The surface this binder covers is mostly helical: a hydrophobic patch of alanine, isoleucine, leucine and aromatic side chains, edged by polar and charged residues. It belongs to a bacterial YhcG N-terminal domain-containing protein. All structures and binding changes here come from a prediction model, and none is measured.

Target sequence: MTELVPASLLTDIRRMIDSARARAAAAVNAELILLYWQVGRRIRDDVLGGQRVGYGQQILPALARQLRAEYGQGWSEQQLRHCIRAAEVFPDEHCSTGDAYGH

Starting minibinder, 77 residues: SDEESVAEIKRLQDEMEELIDAGDWKAADAAIGKIHRRLEKRLGRDDEETLQLWDRFYKLVYKFFKNRREAMEKAAQ

Backbone model:
């Protein structure tokens, strides 16, 4: 019994939640590309912050194998290299997830 | 053919930009998927044309998020 909650409030919030879920689902391809950019940036930051020369060259094949095993064929070493290239071309806040999706 | 594949990617990129400009986010996202699948078949190619296709693709995806965010902010006012 939730009679203390106005029905219109609950209805409006439900519609807001459903709408947000539909927008996310309707943009699944854009979100995948954004994810690739984020992954590329994270690898690039790790390489730039790492203490060893060639760190990124050493980890990419292993990382790709691990990601392919868990998430599918789209996670090739070549795809990871393209992710890094995208992060290098667009390193600024224009592609940042913090501004677009908040957390 | 390879020439036909490149031409189709360019056509889809033109279409994607038009859909973004029109604010048709669902159709624009469908175009993103089509373009990405075609570009994935060209992974490992370093020819200038393939690299330019990727470059434009990333710029269009950025435009998609930017324009959609601006439209949502405007609608929330």
């Amino acid at each position: 019994m939730t009679e203390l909650v106005p029905a219109s409030l609950l209805t409006d919030i439900r519609r807001m939640i459903d709408s947000a879920r539909a927008r996310a689902a309707a943009a699944v391809n854009a979100e995948l590309i954004l994810l690739y950019w984020q992954v590329g940036r994270r690898i690039r930051d790790d390489v730039l912050g790492g203490q060893r020369v060639g760190y990124g060259q050493q980890i990419l094949p292993a990382l790709a194998r691990q990601l392919r095993a868990e998430y599918g064929q789209g996670w090739s070493e070549q795809q990871l290299r393209h992710c890094i290239r995208a992060a290098e071309v667009f390193p600024d806040e224009h592609c940042s997830t913090g501004d677009a999706y908040g957390h | 053919s390879d020439e036909e594949s490149v031409a189709e990617i360019k056509r889809l990129q033109d279409e994607m930009e038009e859909l973004i400009d029109a604010g048709d986010w669902k159709a624009a996202d469908a175009a993103i998927g089509k373009i990405h699948r075609r570009l994935e078949k060209r992974l490992g190619r370093d020819d200038e044309e393939t690299l330019q296709l990727w470059d434009r693709f990333y710029k269009l995806v950025y435009k998609f998020f930017k324009n959609r965010r601006e439209a949502m902010e405007k609608a929330a006012q």

Initially, the binder's second helix sets Asp29, Ile32 and His36 against the target's Ala27 to Tyr36 stretch. Leu43, in the following loop, meets target Gln78 and His82, while the third helix lays aromatic side chains across the patch. Each design is made from the best one so far, called the parent.

The first design combines L51D and Y58F, and predicted affinity increases. Binder Leu51 has no steady partner, whereas Asp51 forms a salt bridge with target Arg81 and a hydrogen bond to His82. Without its hydroxyl, the binder's ring at 58 trades target Ile33 and Phe90 for Tyr36, His82 and Val89, keeping Ala86. An acid plausibly suits this basic edge, but the whole pose shifts and neither change is isolated. This becomes the parent.

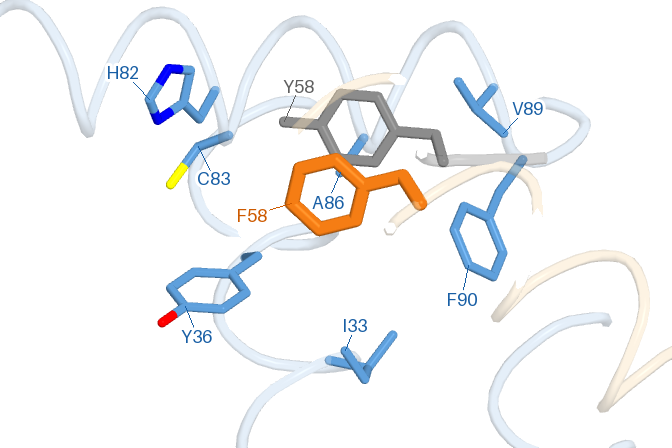
Y58F near target Tyr36, His82, Ala86 and Val89, with the old side chain gray, the new one orange and target residues blue. Dashes in these pictures mark polar contacts in a single prediction; only those that persist from model to model count as bonds in the text.

With D51L, W54Y and F65V, predicted affinity decreases sharply. Restoring binder Leu51 removes the links to target Arg81 and His82, and Tyr54 loses the tryptophan's hold on target Tyr36, Gln79 and His82. In the shifted pose, binder Val65 meets only target Leu34, where phenylalanine covered Phe90, Thr97, Ala100 and Tyr101. Lost charge pairing and lost aromatic surface probably both matter.

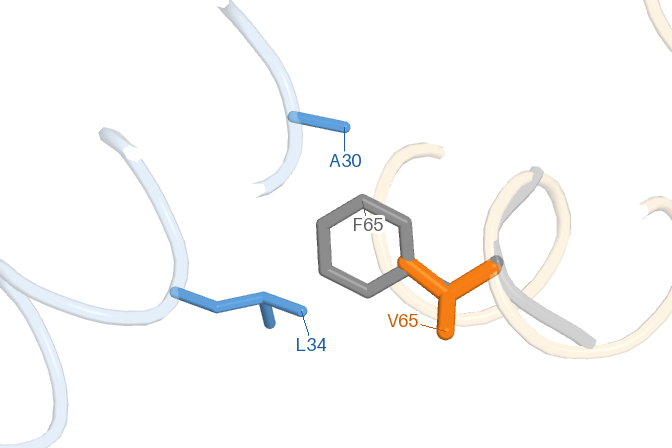
F65V beside target Ala30 and Leu34, with the old binder superposed on the new pose.

The loop changes L43T, G44L and D47Y decrease predicted affinity. Binder Thr43 gives up leucine's packing against target Gln78 and Gln79, Leu44 lacks glycine's backbone hydrogen bond to that same Gln78, and Tyr47 finds no stable partner. Binder Asp46 and Asp51 also lose their salt bridges to target Arg81, suggesting that the loop helps position nearby acids.

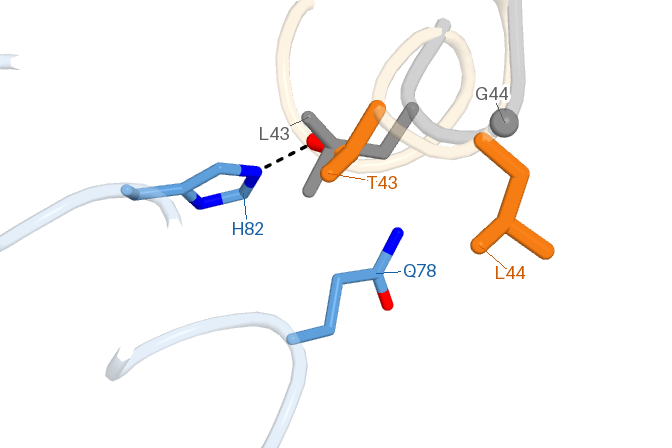
L43T and G44L near target Gln78 and His82, with the old binder overlaid on the new pose.

Next come G44Q, D51K and F57W, which bring a large decrease in predicted affinity. Binder Lys51 puts a positive charge where aspartate paired with target Arg81, and binder Gln44 loses the backbone bond to target Gln78. The bigger ring at binder 57 reaches target Tyr36 as well as Ile33, apparently too little to offset the polar losses.

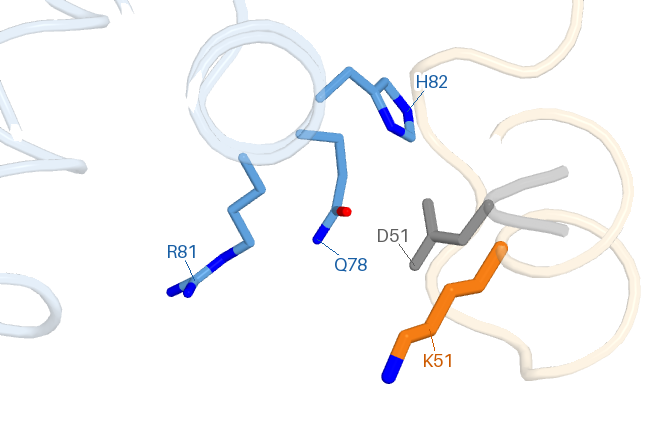
D51K with target Gln78, Arg81 and His82.

Pairing D29Y with F58Y decreases predicted affinity steeply. In the parent, binder Asp29 hydrogen-bonds to target Asn29, and a bulky tyrosine may fit that site poorly. However, the variant cannot be placed reliably on the target, so its contacts, including those of the restored binder Tyr58, are unknown.

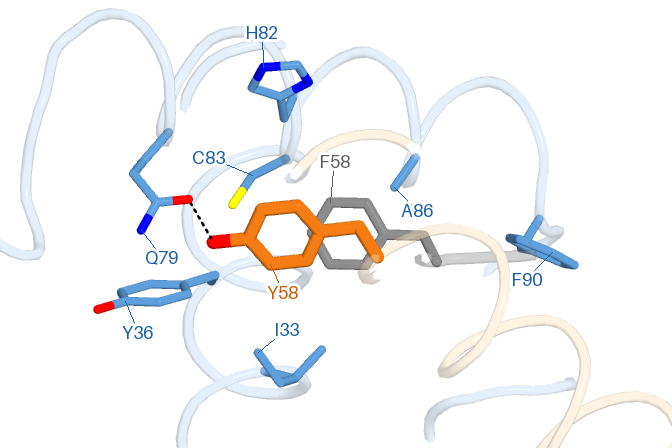
F58Y among target Ile33, Tyr36, His82, Ala86 and Phe90.

For D29A, R68S and R69T, predicted affinity decreases greatly. Alanine cannot make the side-chain hydrogen bond from binder Asp29 to target Asn29, and serine lacks the reach of binder Arg68, which bonds to the backbone of target Ala100. Binder Arg69 only grazes the target to begin with. No dependable pose emerges, so these explanations rest on the parent's structure.

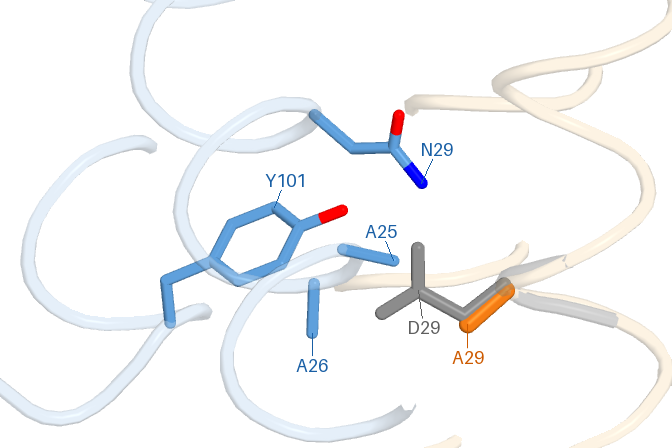
D29A near target Ala26 and Asn29, with the variant placed on the parent's pose.

A design carrying D29N, I32M and E40K shows a decrease in predicted affinity. The binder's new asparagine still rests against target Ala26 but no longer hydrogen-bonds to target Asn29, hinting that aspartate's shape alone is not enough. Binder residue 32 moves from target Asn29 to Ile33, and residue 40 merely brushes target Tyr36 with either charge.

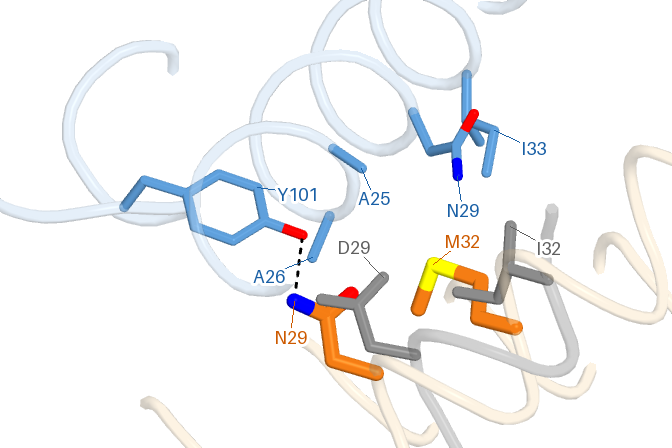
D29N and I32M beside target Ala26, Asn29 and Ile33.

When G33S, F58R and F65Y go in together, predicted affinity decreases markedly, leaving no trustworthy pose. Binder Arg58 would bring charge into the largely nonpolar site formed by target Tyr36, His82, Ala86 and Val89, a likely penalty. The added bulk of binder Ser33 near target Asn29, or the hydroxyl of binder Tyr65 near target Phe90, could also contribute.

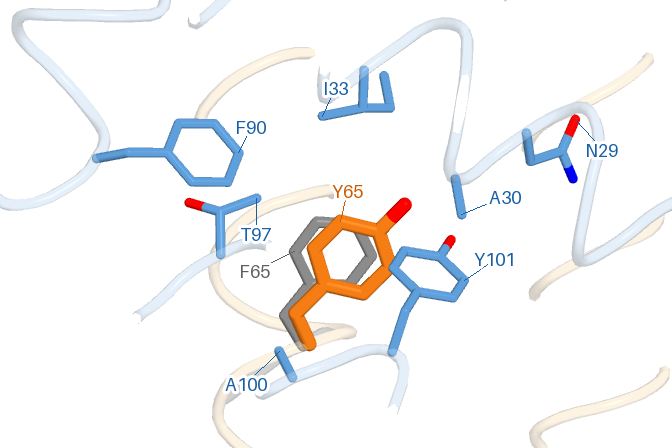
F65Y near target Phe90, Thr97, Ala100 and Tyr101, with the variant superposed on the parent's pose.

With E40Q, F58Y and Y62F, predicted affinity increases. Binder Tyr58 lies against target Ile33, Ala86 and Phe90 and hydrogen-bonds to His82. Binder Phe62 keeps target Phe90 and exchanges Val89 and Pro91 for Trp37, a good match for a nonpolar ring, while binder Gln40 stays peripheral. The pose shifts, and binder Asp29 regains hydrogen bonds to the backbone of target Val28 and Asn29. Since Tyr58 undoes an earlier change, its value may depend on its neighbors. All three changes pass into the new parent.

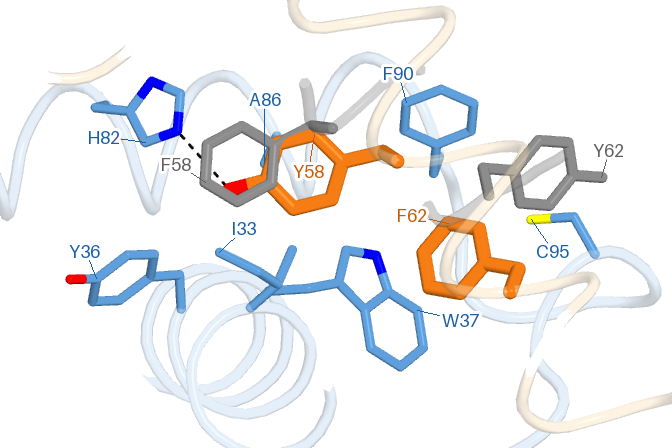
F58Y and Y62F with target Ile33, Trp37, His82 and Phe90.

Adding I32V, L43M and F65Y produces a large decrease in predicted affinity. The shorter binder Val32 hardly reaches target Asn29, where isoleucine sat against both Asn29 and Ala30. Binder Tyr65 leaves target Glu31 and Leu34 for Asp99 and Ala100, and binder Met43 leaves target Gln78 and His82 for Gly74 and Gln79. The shifted pose also strips away part of the network around binder Asp29, which may explain the cost.

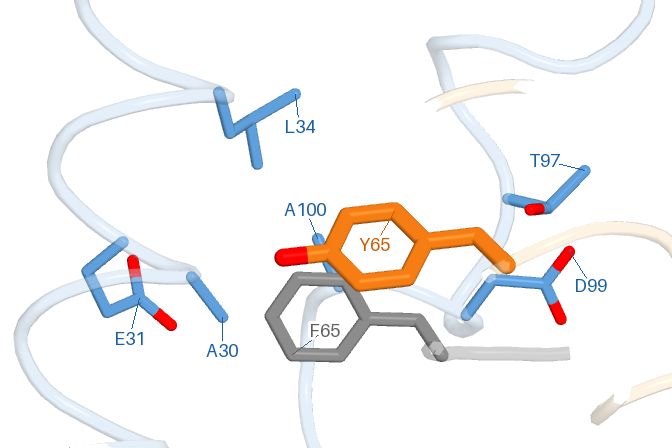
F65Y with target Ala30, Glu31, Leu34, Asp99 and Ala100.

D29T, L43I and K66R together decrease predicted affinity substantially. Binder Asp29 bonds to the backbone of target Val28, Asn29 and Ala30, as a carboxylate can where amide groups are exposed, but Thr29 only leans on target Ala26. Binder Ile43 makes glancing contact in place of leucine's packing, and position 66 has no steady partner either way.

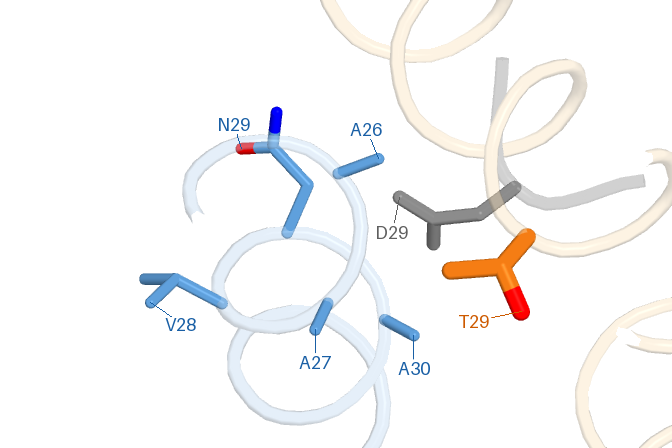
D29T alongside target Ala26 through Ala30.

The combination Y58V, F62Y and E73I decreases predicted affinity. Binder Val58 keeps target Ala86 and Phe90 and adds Val89, but misses Ile33 and His82. Binder Tyr62 loses target Trp37, and residue 73 remains off the interface. New hydrogen bonds appear elsewhere, yet they seem not to compensate for the thinner aromatic packing.

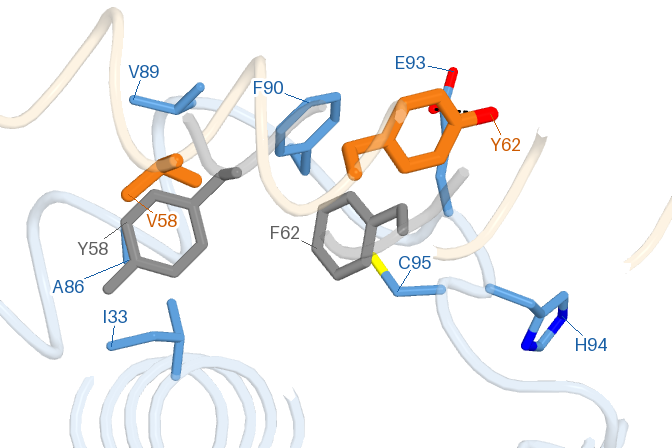
Y58V and F62Y near target Ile33, Ala86, Val89 and Phe90.

After Y58K and F62R, predicted affinity decreases drastically. The parent's rings at these positions cover target Ile33, Trp37, Ala86 and Phe90, which offer no counter-charge to lysine or arginine. Burying those charges is probably costly, although the pose is too uncertain to show new contacts.

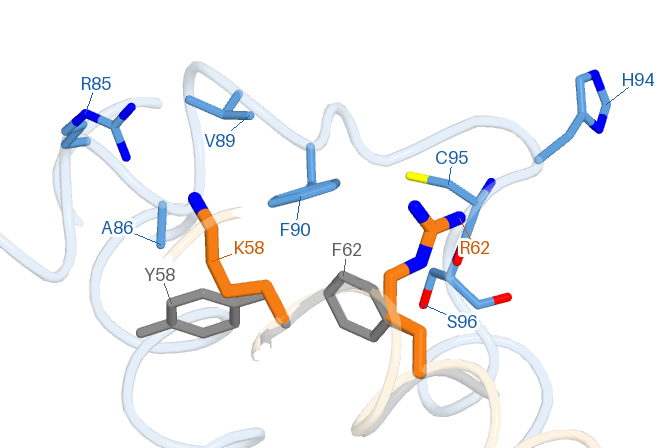
Y58K and F62R near target Arg85, Ala86, Val89 and Phe90, with the variant overlaid on the parent's pose.

The next design has D29E, D51E and F64L, and its predicted affinity decreases sharply. Binder Glu51 preserves the salt bridge that Asp51 makes in this parent, to target Arg85. Binder Glu29, though equally acidic, loses the hydrogen bonds to target Val28 through Ala30, and binder Leu64 drops phenylalanine's contacts with target Ala27 and Ala30. That end of the interface looks the likelier source of trouble.

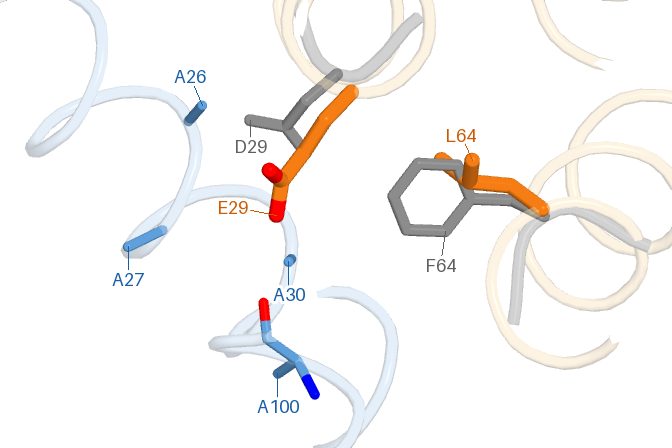
D29E and F64L near target Ala26, Ala27 and Ala30, with the old binder placed on the new pose.

D51E, F57Y and Y58D give a steep decrease in predicted affinity, with no reliable placement of the binder. Its Asp58 would replace a ring with a small charged group beside target Ile33, Ala86 and Phe90, which is chemically the most suspect change. The longer acid at binder 51 and the hydroxyl at 57 cannot be ruled out.

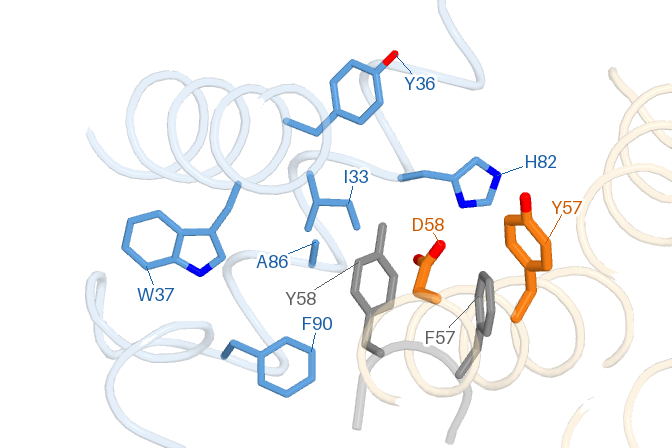
Y58D and F57Y among target Ile33, Tyr36, Trp37 and Phe90.

With R45P, F57L and Y58F, predicted affinity increases. Binder Phe58 gives up the hydrogen bond to target His82 but adds Tyr36 and Trp37 to its contacts with Ile33, Ala86 and Phe90. The smaller binder Leu57 still meets target Ile33 and may leave room for neighboring rings, as binder Trp54 now reaches target Tyr36. Binder Pro45, like the arginine, has no steady contact but might reshape the loop, where Leu43 disengages and Asp46 bonds to target Gln78. The changes share the credit, and this becomes the parent.

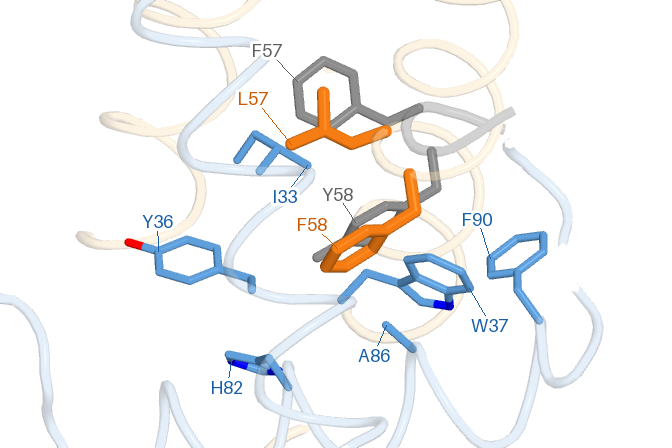
Y58F and F57L with target Ile33, Tyr36, Trp37, Ala86 and Phe90.

Introducing D29E, K66Y and R68F decreases predicted affinity by a wide margin. This time binder Glu29 retains aspartate's hydrogen bonds, and neither new ring engages the target. Binder Phe64 loses target Ala27, as does the faint touch from position 68, but the contacts do not explain so large a decrease.

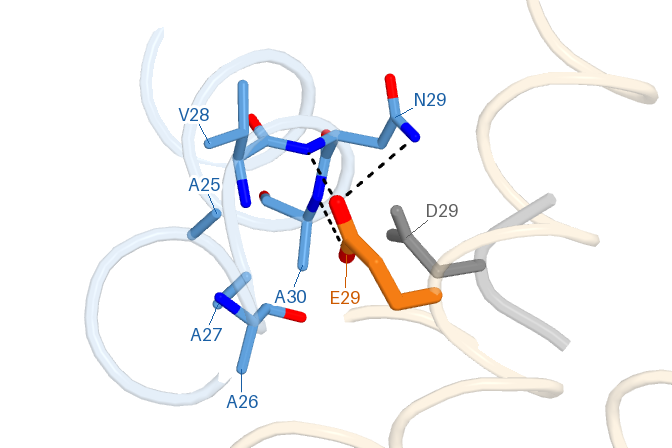
D29E beside target Ala25 through Ala30.

The best design overall is the one made with R45P, F57L and Y58F, which also inherits E40Q, L51D and Y62F. Its predicted affinity is far above that of the start, and its interface is modelled with confidence.

Final sequence: SDEESVAEIKRLQDEMEELIDAGDWKAADAAIGKIHRRLQKRLGPDDEETDQLWDRLFKLVFKFFKNRREAMEKAAQ

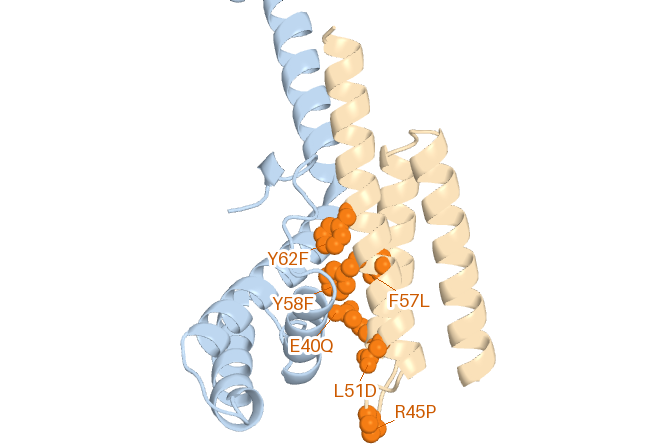
The whole final complex, with the target pale blue, the binder pale orange and side chains that differ from the start as orange spheres.

Against this target, the predictions favor a nonpolar center with polar anchors on either side. In the center, binder Phe58 and Phe62 cover the patch around target Ile33, Trp37 and Phe90, supported by binder Leu57 and Val61. Tyrosine can also serve at binder 58. On one side, binder Asp29 bonds to the backbone of target Val28 through Ala30, with binder Ile32, Phe64 and Phe65 packed nearby. On the other, binder Asp51 and Asp55 pair with target Arg85, while binder His36, Asp46 and Trp54 supply hydrogen bonds to target Tyr36, Gln78 and His82.

The predictions disfavor replacing binder Asp29, even with asparagine or glutamate, putting charge at 58 or 62, and removing the acid at 51. Designs with smaller side chains at binder 32, 54, 64 or 65, valine at 58 or tyrosine at 65 also fare worse. Because every design changes several residues at once, these preferences are inferences from recurring patterns.